Substitutions in a nanobody against a YdhG-like protein

The starting design is a nanobody modelled against a YdhG-like domain-containing protein from Actinomycetota, with its CDR3 lying across the target's strands and its CDR1 and CDR2 meeting a neighbouring loop. All structures and binding effects here are computed, and only experiment could confirm them.

Target sequence: MQAYIAAMPDWKSGVGRRLDALIERTVPGVRKAVKWNSPLYGGEGEGWFLGIHCFKRYVKLAFFRGTSLDPMPPGESRSNDTRYFHIHEGDDLDERQLADWVRQASQLPGERM

Starting nanobody: QVQLQESGGGLVQAGGSLRLSCAASGNSFSTYIFGWYRQAPGKEREFVAGISNEGSTKYADSVKGRFTISRDNAKNTVYLQMNSLKPEDTAVYYCAVIRGPDPYDLGSVLYWGQGTQVTVSS

A model of the two together, with the target as the first chain:
């Protein structure tokens, strides 16, 4: 996990560190793994509730049970319950909203990876 | 750059079997995540099966128990074994290299193959 975050290019490594710290504060004892070339976060149980992936212009958050979150993350998925949130360079991170999504997602049945 | 070449498509009777192959060029085959996708006429391209660099697999519900994805790192080849074929499996099948954690997200596909036609007659 930490080696992956440190290797994220440019501004994205800083976003990765902020997200990782926010997730740890929000879900004590959160499970972490790098699977499918992506950082994954899991609550209690065997499933995963959140994935992170770097794209050219943004960092994508994938909430695998995103259609069950309130408010629903804005990024639509084509074929499952997943919803996305995109973080661009220079965005002001709404850490209260992010922490609330993480808390809710951690309490839902996880995605098998 | 990676180039993907599918083979093994064709016409088959319902209930029959077919094996697709995907030959991948390049030096990093063992580190790639691969997927099979399909597109029926007038439909959007959809996820069929995926295999991680460590061998973990995922399947669309419509093919679970009938299709098996596998990889041979020594031959730089990915396979899709398709059993108990149905007319609704008729589509162009694409091999793909996937980058993201969600194979249902077509935006995380890095490279597409050219596709191979599978036609299942009733």

Numbering runs sequentially along each chain, without an antibody scheme. The binder's Ile33, Ser52 and Lys58 gather around the target's Trp36, and Lys58 also forms a salt bridge with the target's Glu111. In CDR3, Arg99 and Pro101 rest on the target's His53, Tyr104 touches its Ser79, Asp102 hydrogen-bonds to its Tyr84, and Asp105 pairs with its Lys60. Each mutant is made from, and compared with, the best design so far, called the parent sequence. Substitutions always refer to the binder.

1. Would swapping the parent sequence for the Gly100Tyr mutant improve predicted binding? Result: No, it is a setback. Gly100 in CDR3 only grazes the target's Trp36, Ser38 and His53, and with tyrosine there the complex cannot be placed reliably. The loop may need glycine's small size or backbone freedom, so Gly100 stays.

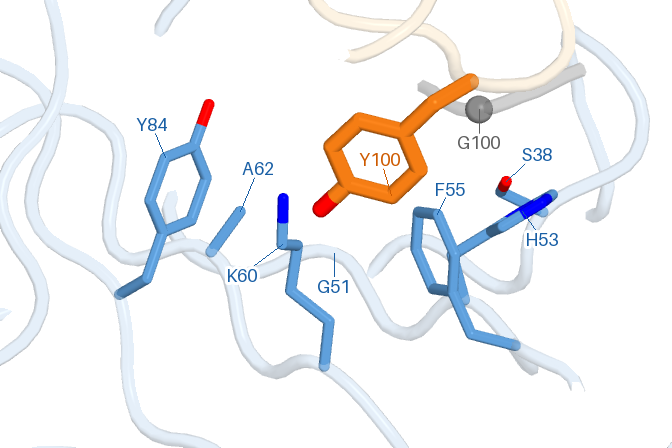
Gly100Tyr near the target's Ser38, His53 and Phe55, with the old side chain gray, the new one orange and target residues blue. Dashes in these pictures mark polar contacts in a single prediction; only those that persist from model to model count as bonds in the text.

2. Suppose Pro101Leu were present. Would the nanobody be expected to bind more poorly? Result: No, it is predicted to bind better. Proline touches the target's Ser38 and His53. Leucine keeps these and extends across the strands to Gly51, Lys60 and Ala62, while its backbone hydrogen-bonds to the target's Ser38 and the backbone of Trp36. A longer hydrophobic side chain and a backbone NH, which proline lacks, probably outweigh the loss of the binder's Arg99 hydrogen bond to His53 and Lys58 contact with Met113. Leu101 joins the parent sequence.

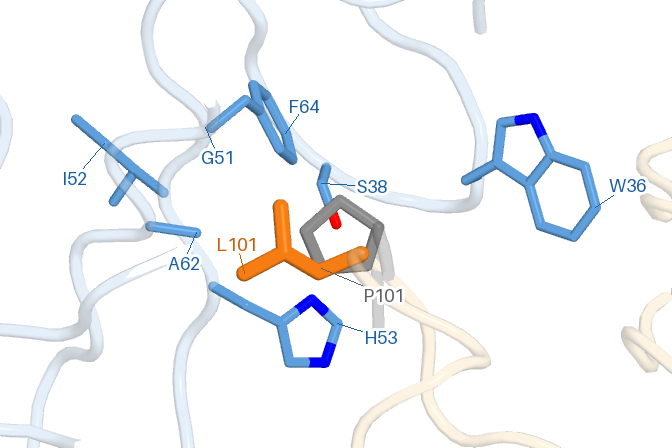
Pro101Leu among the target's Trp36, Ser38, Gly51, His53 and Ala62.

3. What does Ile33His do to the modelled interaction? Result: It loosens it greatly. In CDR1, histidine lies against the target's Trp36 as isoleucine does and adds a hydrogen bond to the backbone of Asn37. These contacts do not explain the drop, and the mutant is set aside.

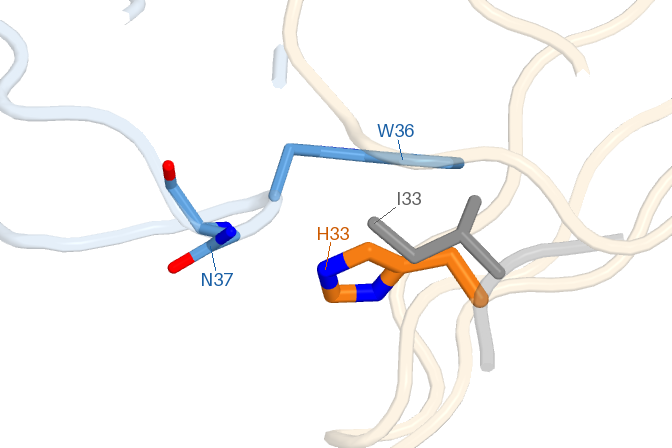
Ile33His beside the target's Trp36 and Asn37.

4. Would the Lys58Ala mutant improve on the parent sequence? Result: No, predicted binding suffers. Alanine in CDR2 still touches the target's Trp36, but gives up lysine's salt bridge with Glu111 and hydrogen bond to the backbone of Arg112. The binder's Tyr104 also leaves the target's Ser79. Losing the polar link to the target's C-terminal tail is a likely cost in this setting, and Lys58 is kept.

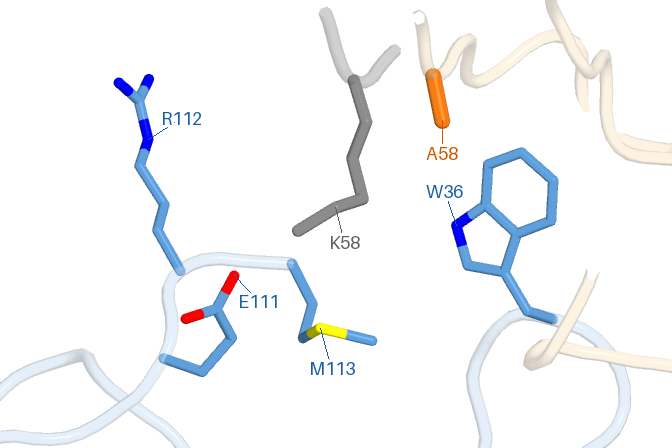
Lys58Ala with the target's Trp36, Glu111, Arg112 and Met113.

5. Suppose Ile33Val were present. Would this be a poorer binder? Result: Yes, a far poorer one by prediction. Isoleucine rests against the target's Trp36, whereas valine, just one carbon smaller, yields no dependable model of the complex. The fit against the tryptophan may be sensitive to shape, though there are no new contacts to check this against. The parent sequence stands.

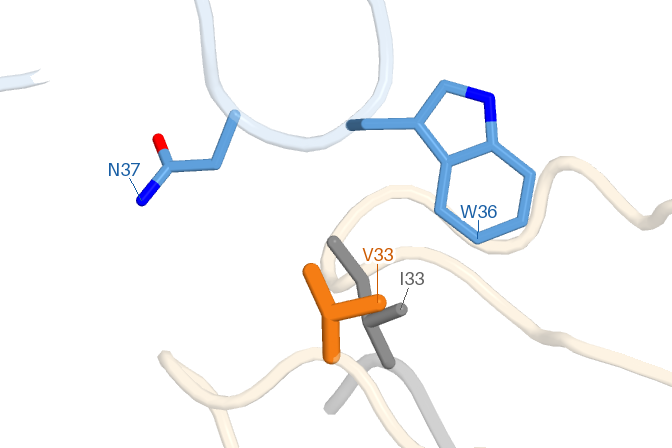
Ile33Val next to the target's Trp36 and Asn37.

6. What does Leu101Thr do to the interaction? Result: It is predicted to loosen it sharply. Leucine covers the target's strands from Ser38 to Ala62, and the threonine mutant finds no convincing placement. Threonine also has a backbone NH, so that group alone is evidently insufficient. The patch seems to favor a larger, nonpolar side chain, and Leu101 remains.

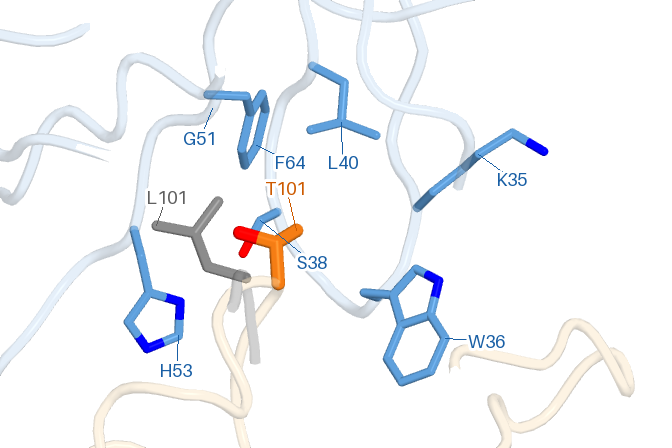
Leu101Thr near the target's Trp36, Ser38, Gly51 and His53.

7. Would a mutant with Gly50Leu and Ser56Glu improve computed binding? Result: No, it is a large setback. Both original CDR2 residues skim the target's Trp36, with Ser56 also close to Lys35 and Met113. After the substitutions the binding position is uncertain. Added bulk may crowd the tryptophan, but the blame cannot be divided, and neither is kept.

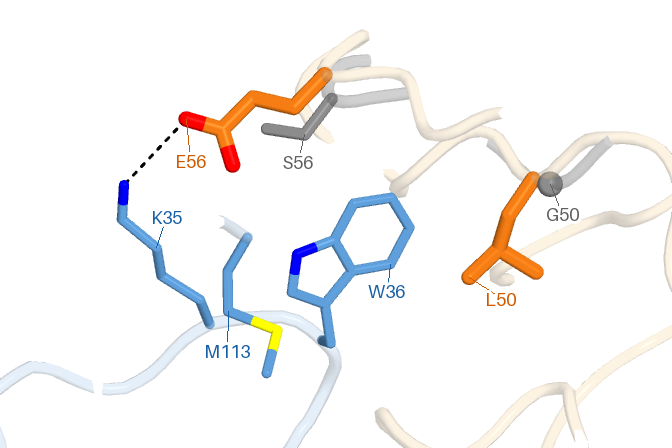
Gly50Leu and Ser56Glu around the target's Lys35, Trp36 and Met113.

8. Suppose Ile33His and Tyr104Arg were present together. Would binding be poorer? Result: No, it is expected to be better. His33 keeps isoleucine's contact with the target's Trp36 and hydrogen-bonds to that residue's backbone. Where Tyr104 simply touches the target's Ser79, arginine forms a salt bridge with Glu111, hydrogen-bonds to Ser79 and Thr82, and meets Asn80, although it nears the like-charged Arg65. The binder's Asp102 gains contacts with the target's Phe64 and Asn80, while its Glu44 loses a salt bridge to Arg78.

Ile33His alone does badly in this same parent sequence, so adding Arg104 turns the result around, plausibly by reaching the acidic Glu111. Whether histidine helps in its company is unknown. Both are carried forward.

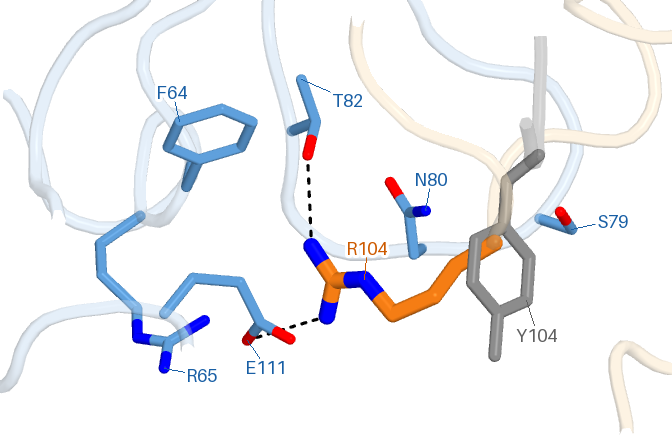
Tyr104Arg among the target's Arg65, Ser79, Asn80, Thr82 and Glu111.

9. What does Ser52Ala do to the computed interaction? Result: It tightens it. Both residues sit against the target's Trp36 from CDR2, and removing the hydroxyl probably leaves a better surface for the indole ring. The binder's Glu54 also gains contact with the target's Lys35, while Leu101 loses touch with Lys60. Ala52 enters the parent sequence.

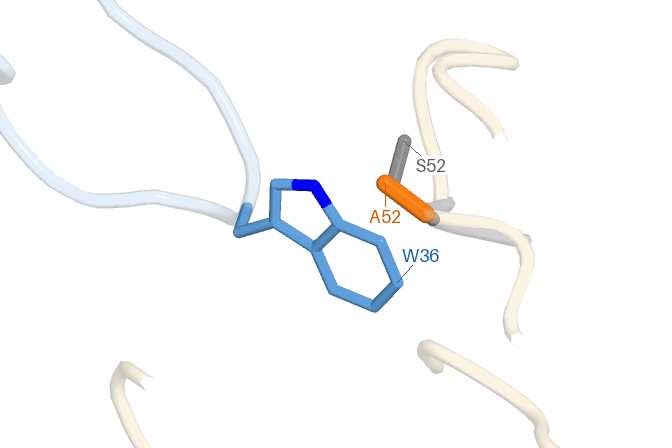
Ser52Ala against the target's Trp36.

10. Would Lys58Ala improve the present parent sequence? Result: No, it is a predicted setback here too. The salt bridge to the target's Glu111 and the hydrogen bond to Arg112 disappear, and alanine hardly reaches Trp36. A new contact between the binder's Leu101 and the target's Phe64 apparently cannot compensate, so lysine stays.

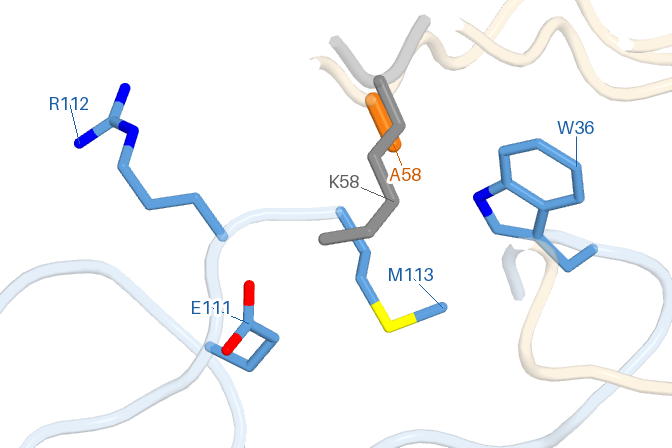
Lys58Ala near the target's Trp36, Glu111 and Arg112.

11. Suppose His33Leu and Leu106Asp were present. Would the nanobody bind more poorly? Result: Yes, much more poorly in the prediction. Leu33 still meets the target's Trp36 but cannot make histidine's hydrogen bond to its backbone. In CDR3, Asp106 turns a glancing contact with the target's Arg78 into a salt bridge, while the binder's Asp102 loses its hydrogen bond to Thr82. Either substitution could be responsible, and both are dropped. A new salt bridge is no guarantee of a better design.

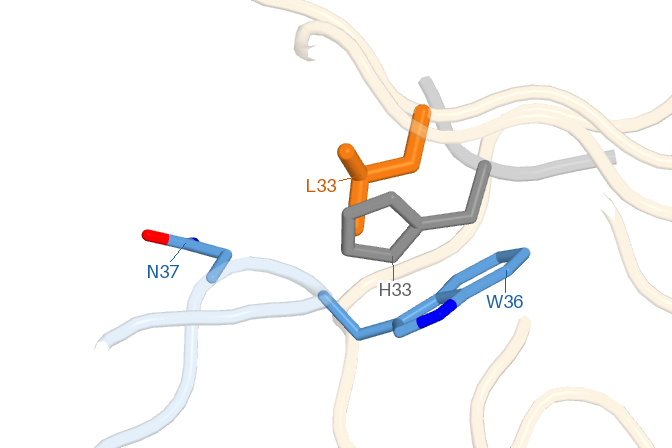
His33Leu beside the target's Trp36 and Asn37.

12. What do Asp102Tyr and Asp105Asn do to the interaction? Result: They are predicted to loosen it severely. In the parent sequence, Asp102 touches the target's Phe64 and hydrogen-bonds to Thr82, while Asp105 hydrogen-bonds to Tyr84 and the backbone of Arg78. The mutant has no trustworthy placement. Tyrosine may be too large, or position 105 may need its carboxylate, and this pair cannot tell us which. Both aspartates remain.

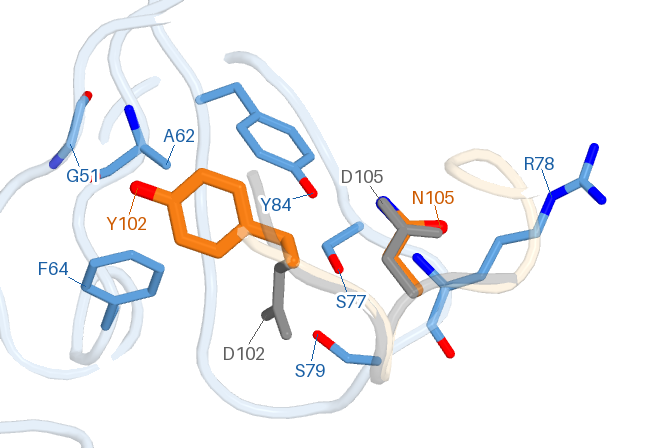
Asp102Tyr and Asp105Asn laid onto the parent sequence's pose, near the target's Phe64, Ser77, Arg78 and Tyr84.

13. Would swapping in Ile51Arg and Arg104His improve predicted binding? Result: No, it is a major setback. Ile51 in CDR2 scarcely meets the target's Trp36, whereas Arg104 engages Glu111 and Thr82. With both replaced, no reliable complex emerges. Histidine, shorter and mostly neutral, is unlikely to keep the salt bridge, but arginine at 51 could also disturb the nanobody's own packing. The parent sequence is unchanged.

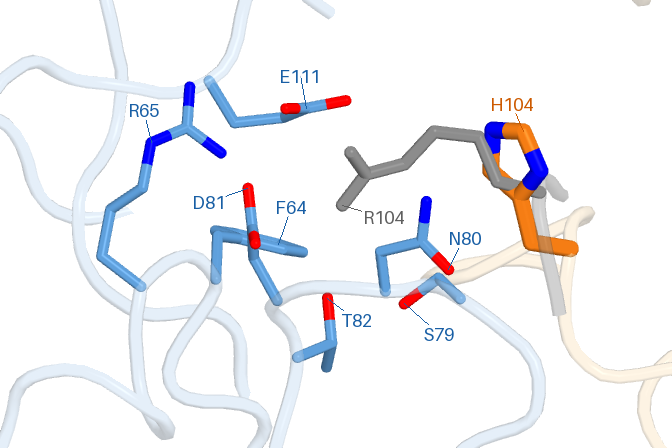
Arg104His near the target's Arg65, Asn80, Thr82 and Glu111.

14. Suppose Thr57Ile and Ser108Tyr were present. Would this be a poorer binder? Result: No, it is predicted to be about as good as before. In CDR2, Thr57 brushes the target's Met113, and isoleucine makes no lasting contact. In CDR3, Ser108 is barely within reach of the target's Tyr84, whereas tyrosine lies against Phe55 and Tyr84 and hydrogen-bonds to Lys60 and Tyr84. The binder's Arg99 gains hydrogen bonds to the target's His53 and Cys54, but His33 loses its bond to Trp36. Gains and losses may cancel, and neither substitution is adopted.

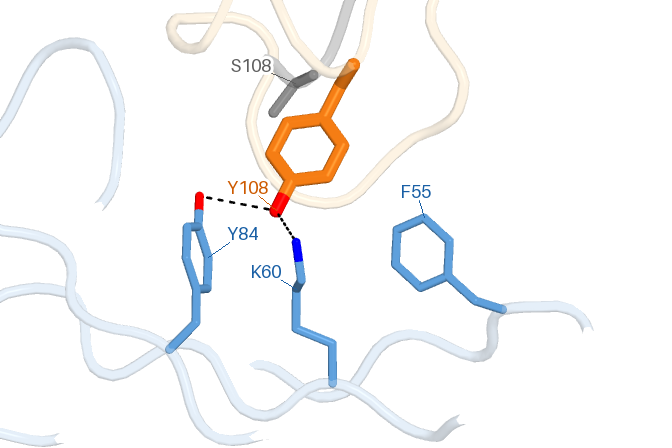
Ser108Tyr with the target's Phe55, Lys60 and Tyr84.

15. What do Lys58Ala and Asp102Asn do to the modelled interaction? Result: They tighten it. Ala58 gives up lysine's bonds to the target's Glu111 and Arg112 and rests on Met113. Asn102 trades aspartate's contact with the target's Phe64 for a hydrogen bond to Tyr84, keeping the one to Thr82. The binder's Arg104 leaves the target's Arg65 and Thr82 and takes over the bond to the Arg112 backbone, while Leu106 forms a backbone hydrogen bond with Arg78.

Since Lys58Ala alone weakens this same parent sequence in the prediction, Asp102Asn makes the difference, although it is never tested with Lys58. Its neutral amide, able to donate and accept hydrogen bonds, may let CDR3 settle more favorably. Both are carried forward.

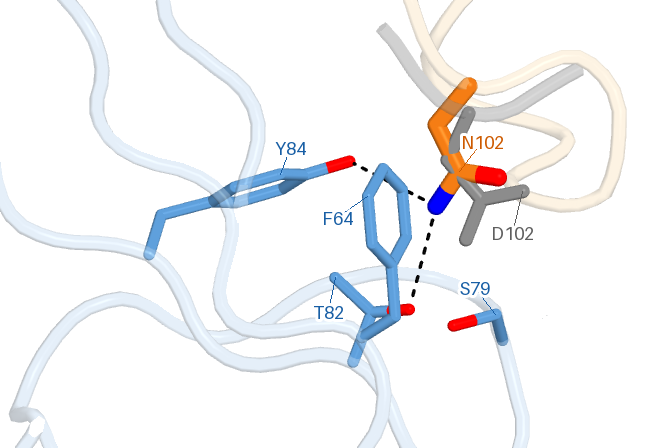
Asp102Asn among the target's Phe64, Ser79, Thr82 and Tyr84.

16. Would a mutant with Gly50Leu and Ser56Gln improve expected binding? Result: No, it is a steep setback. Gly50 lies at the edge of the target's Trp36 and Ser56 now rests against it, but the mutant cannot be positioned with confidence. Leu50 is shared with mutant 7, which makes it a suspect, yet both mutants also enlarge residue 56. Neither substitution is retained.

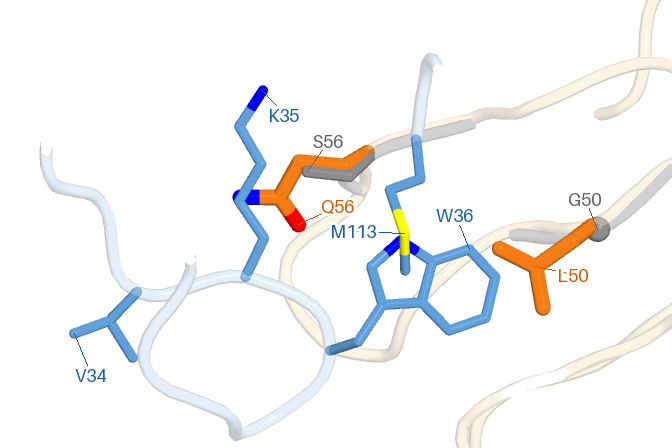
Gly50Leu and Ser56Gln laid onto the parent sequence's pose, near the target's Lys35, Trp36 and Met113.

The overall best design is mutant 15, which carries Ile33His, Ser52Ala, Lys58Ala, Pro101Leu, Asp102Asn and Tyr104Arg. It is predicted to bind far better than the starting design, with a confidently modelled interface.

Final nanobody: QVQLQESGGGLVQAGGSLRLSCAASGNSFSTYHFGWYRQAPGKEREFVAGIANEGSTAYADSVKGRFTISRDNAKNTVYLQMNSLKPEDTAVYYCAVIRGLNPRDLGSVLYWGQGTQVTVSS

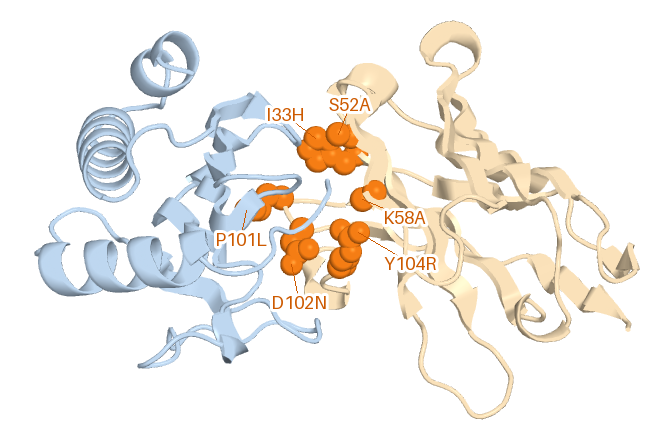
The final complex, with the target pale blue, the binder pale orange and the side chains that differ from the start as orange spheres.

What, then, does this target want from a binder? On its strands, the predictions favor a sizeable hydrophobic residue, Leu101, covering the target's Ser38, Gly51, His53 and Ala62 and reaching Phe64, with glycine just before it. Around the target's Trp36 they favor a close fit, supplied by the binder's His33 and the small Ala52 and Ser56. His33 appears acceptable only in context, here alongside Arg104.

The rest of the modelled interface is largely polar. A long, positive side chain at binder position 104 pairs with the target's Glu111, while Asn102 and Asp105 hydrogen-bond to its Thr82, Tyr84 and Arg78 backbone. Alanine at 58 is favored over lysine only when Asn102 accompanies it.

The predictions argue against tyrosine at 100, threonine at 101, valine at 33 and enlarging 50 and 56 together. They also disfavor the pairs Leu33 with Asp106, Tyr102 with Asn105, and Arg51 with His104. Extra contacts alone do not ensure a predicted gain, and a substitution that costs on its own can belong to a better combination.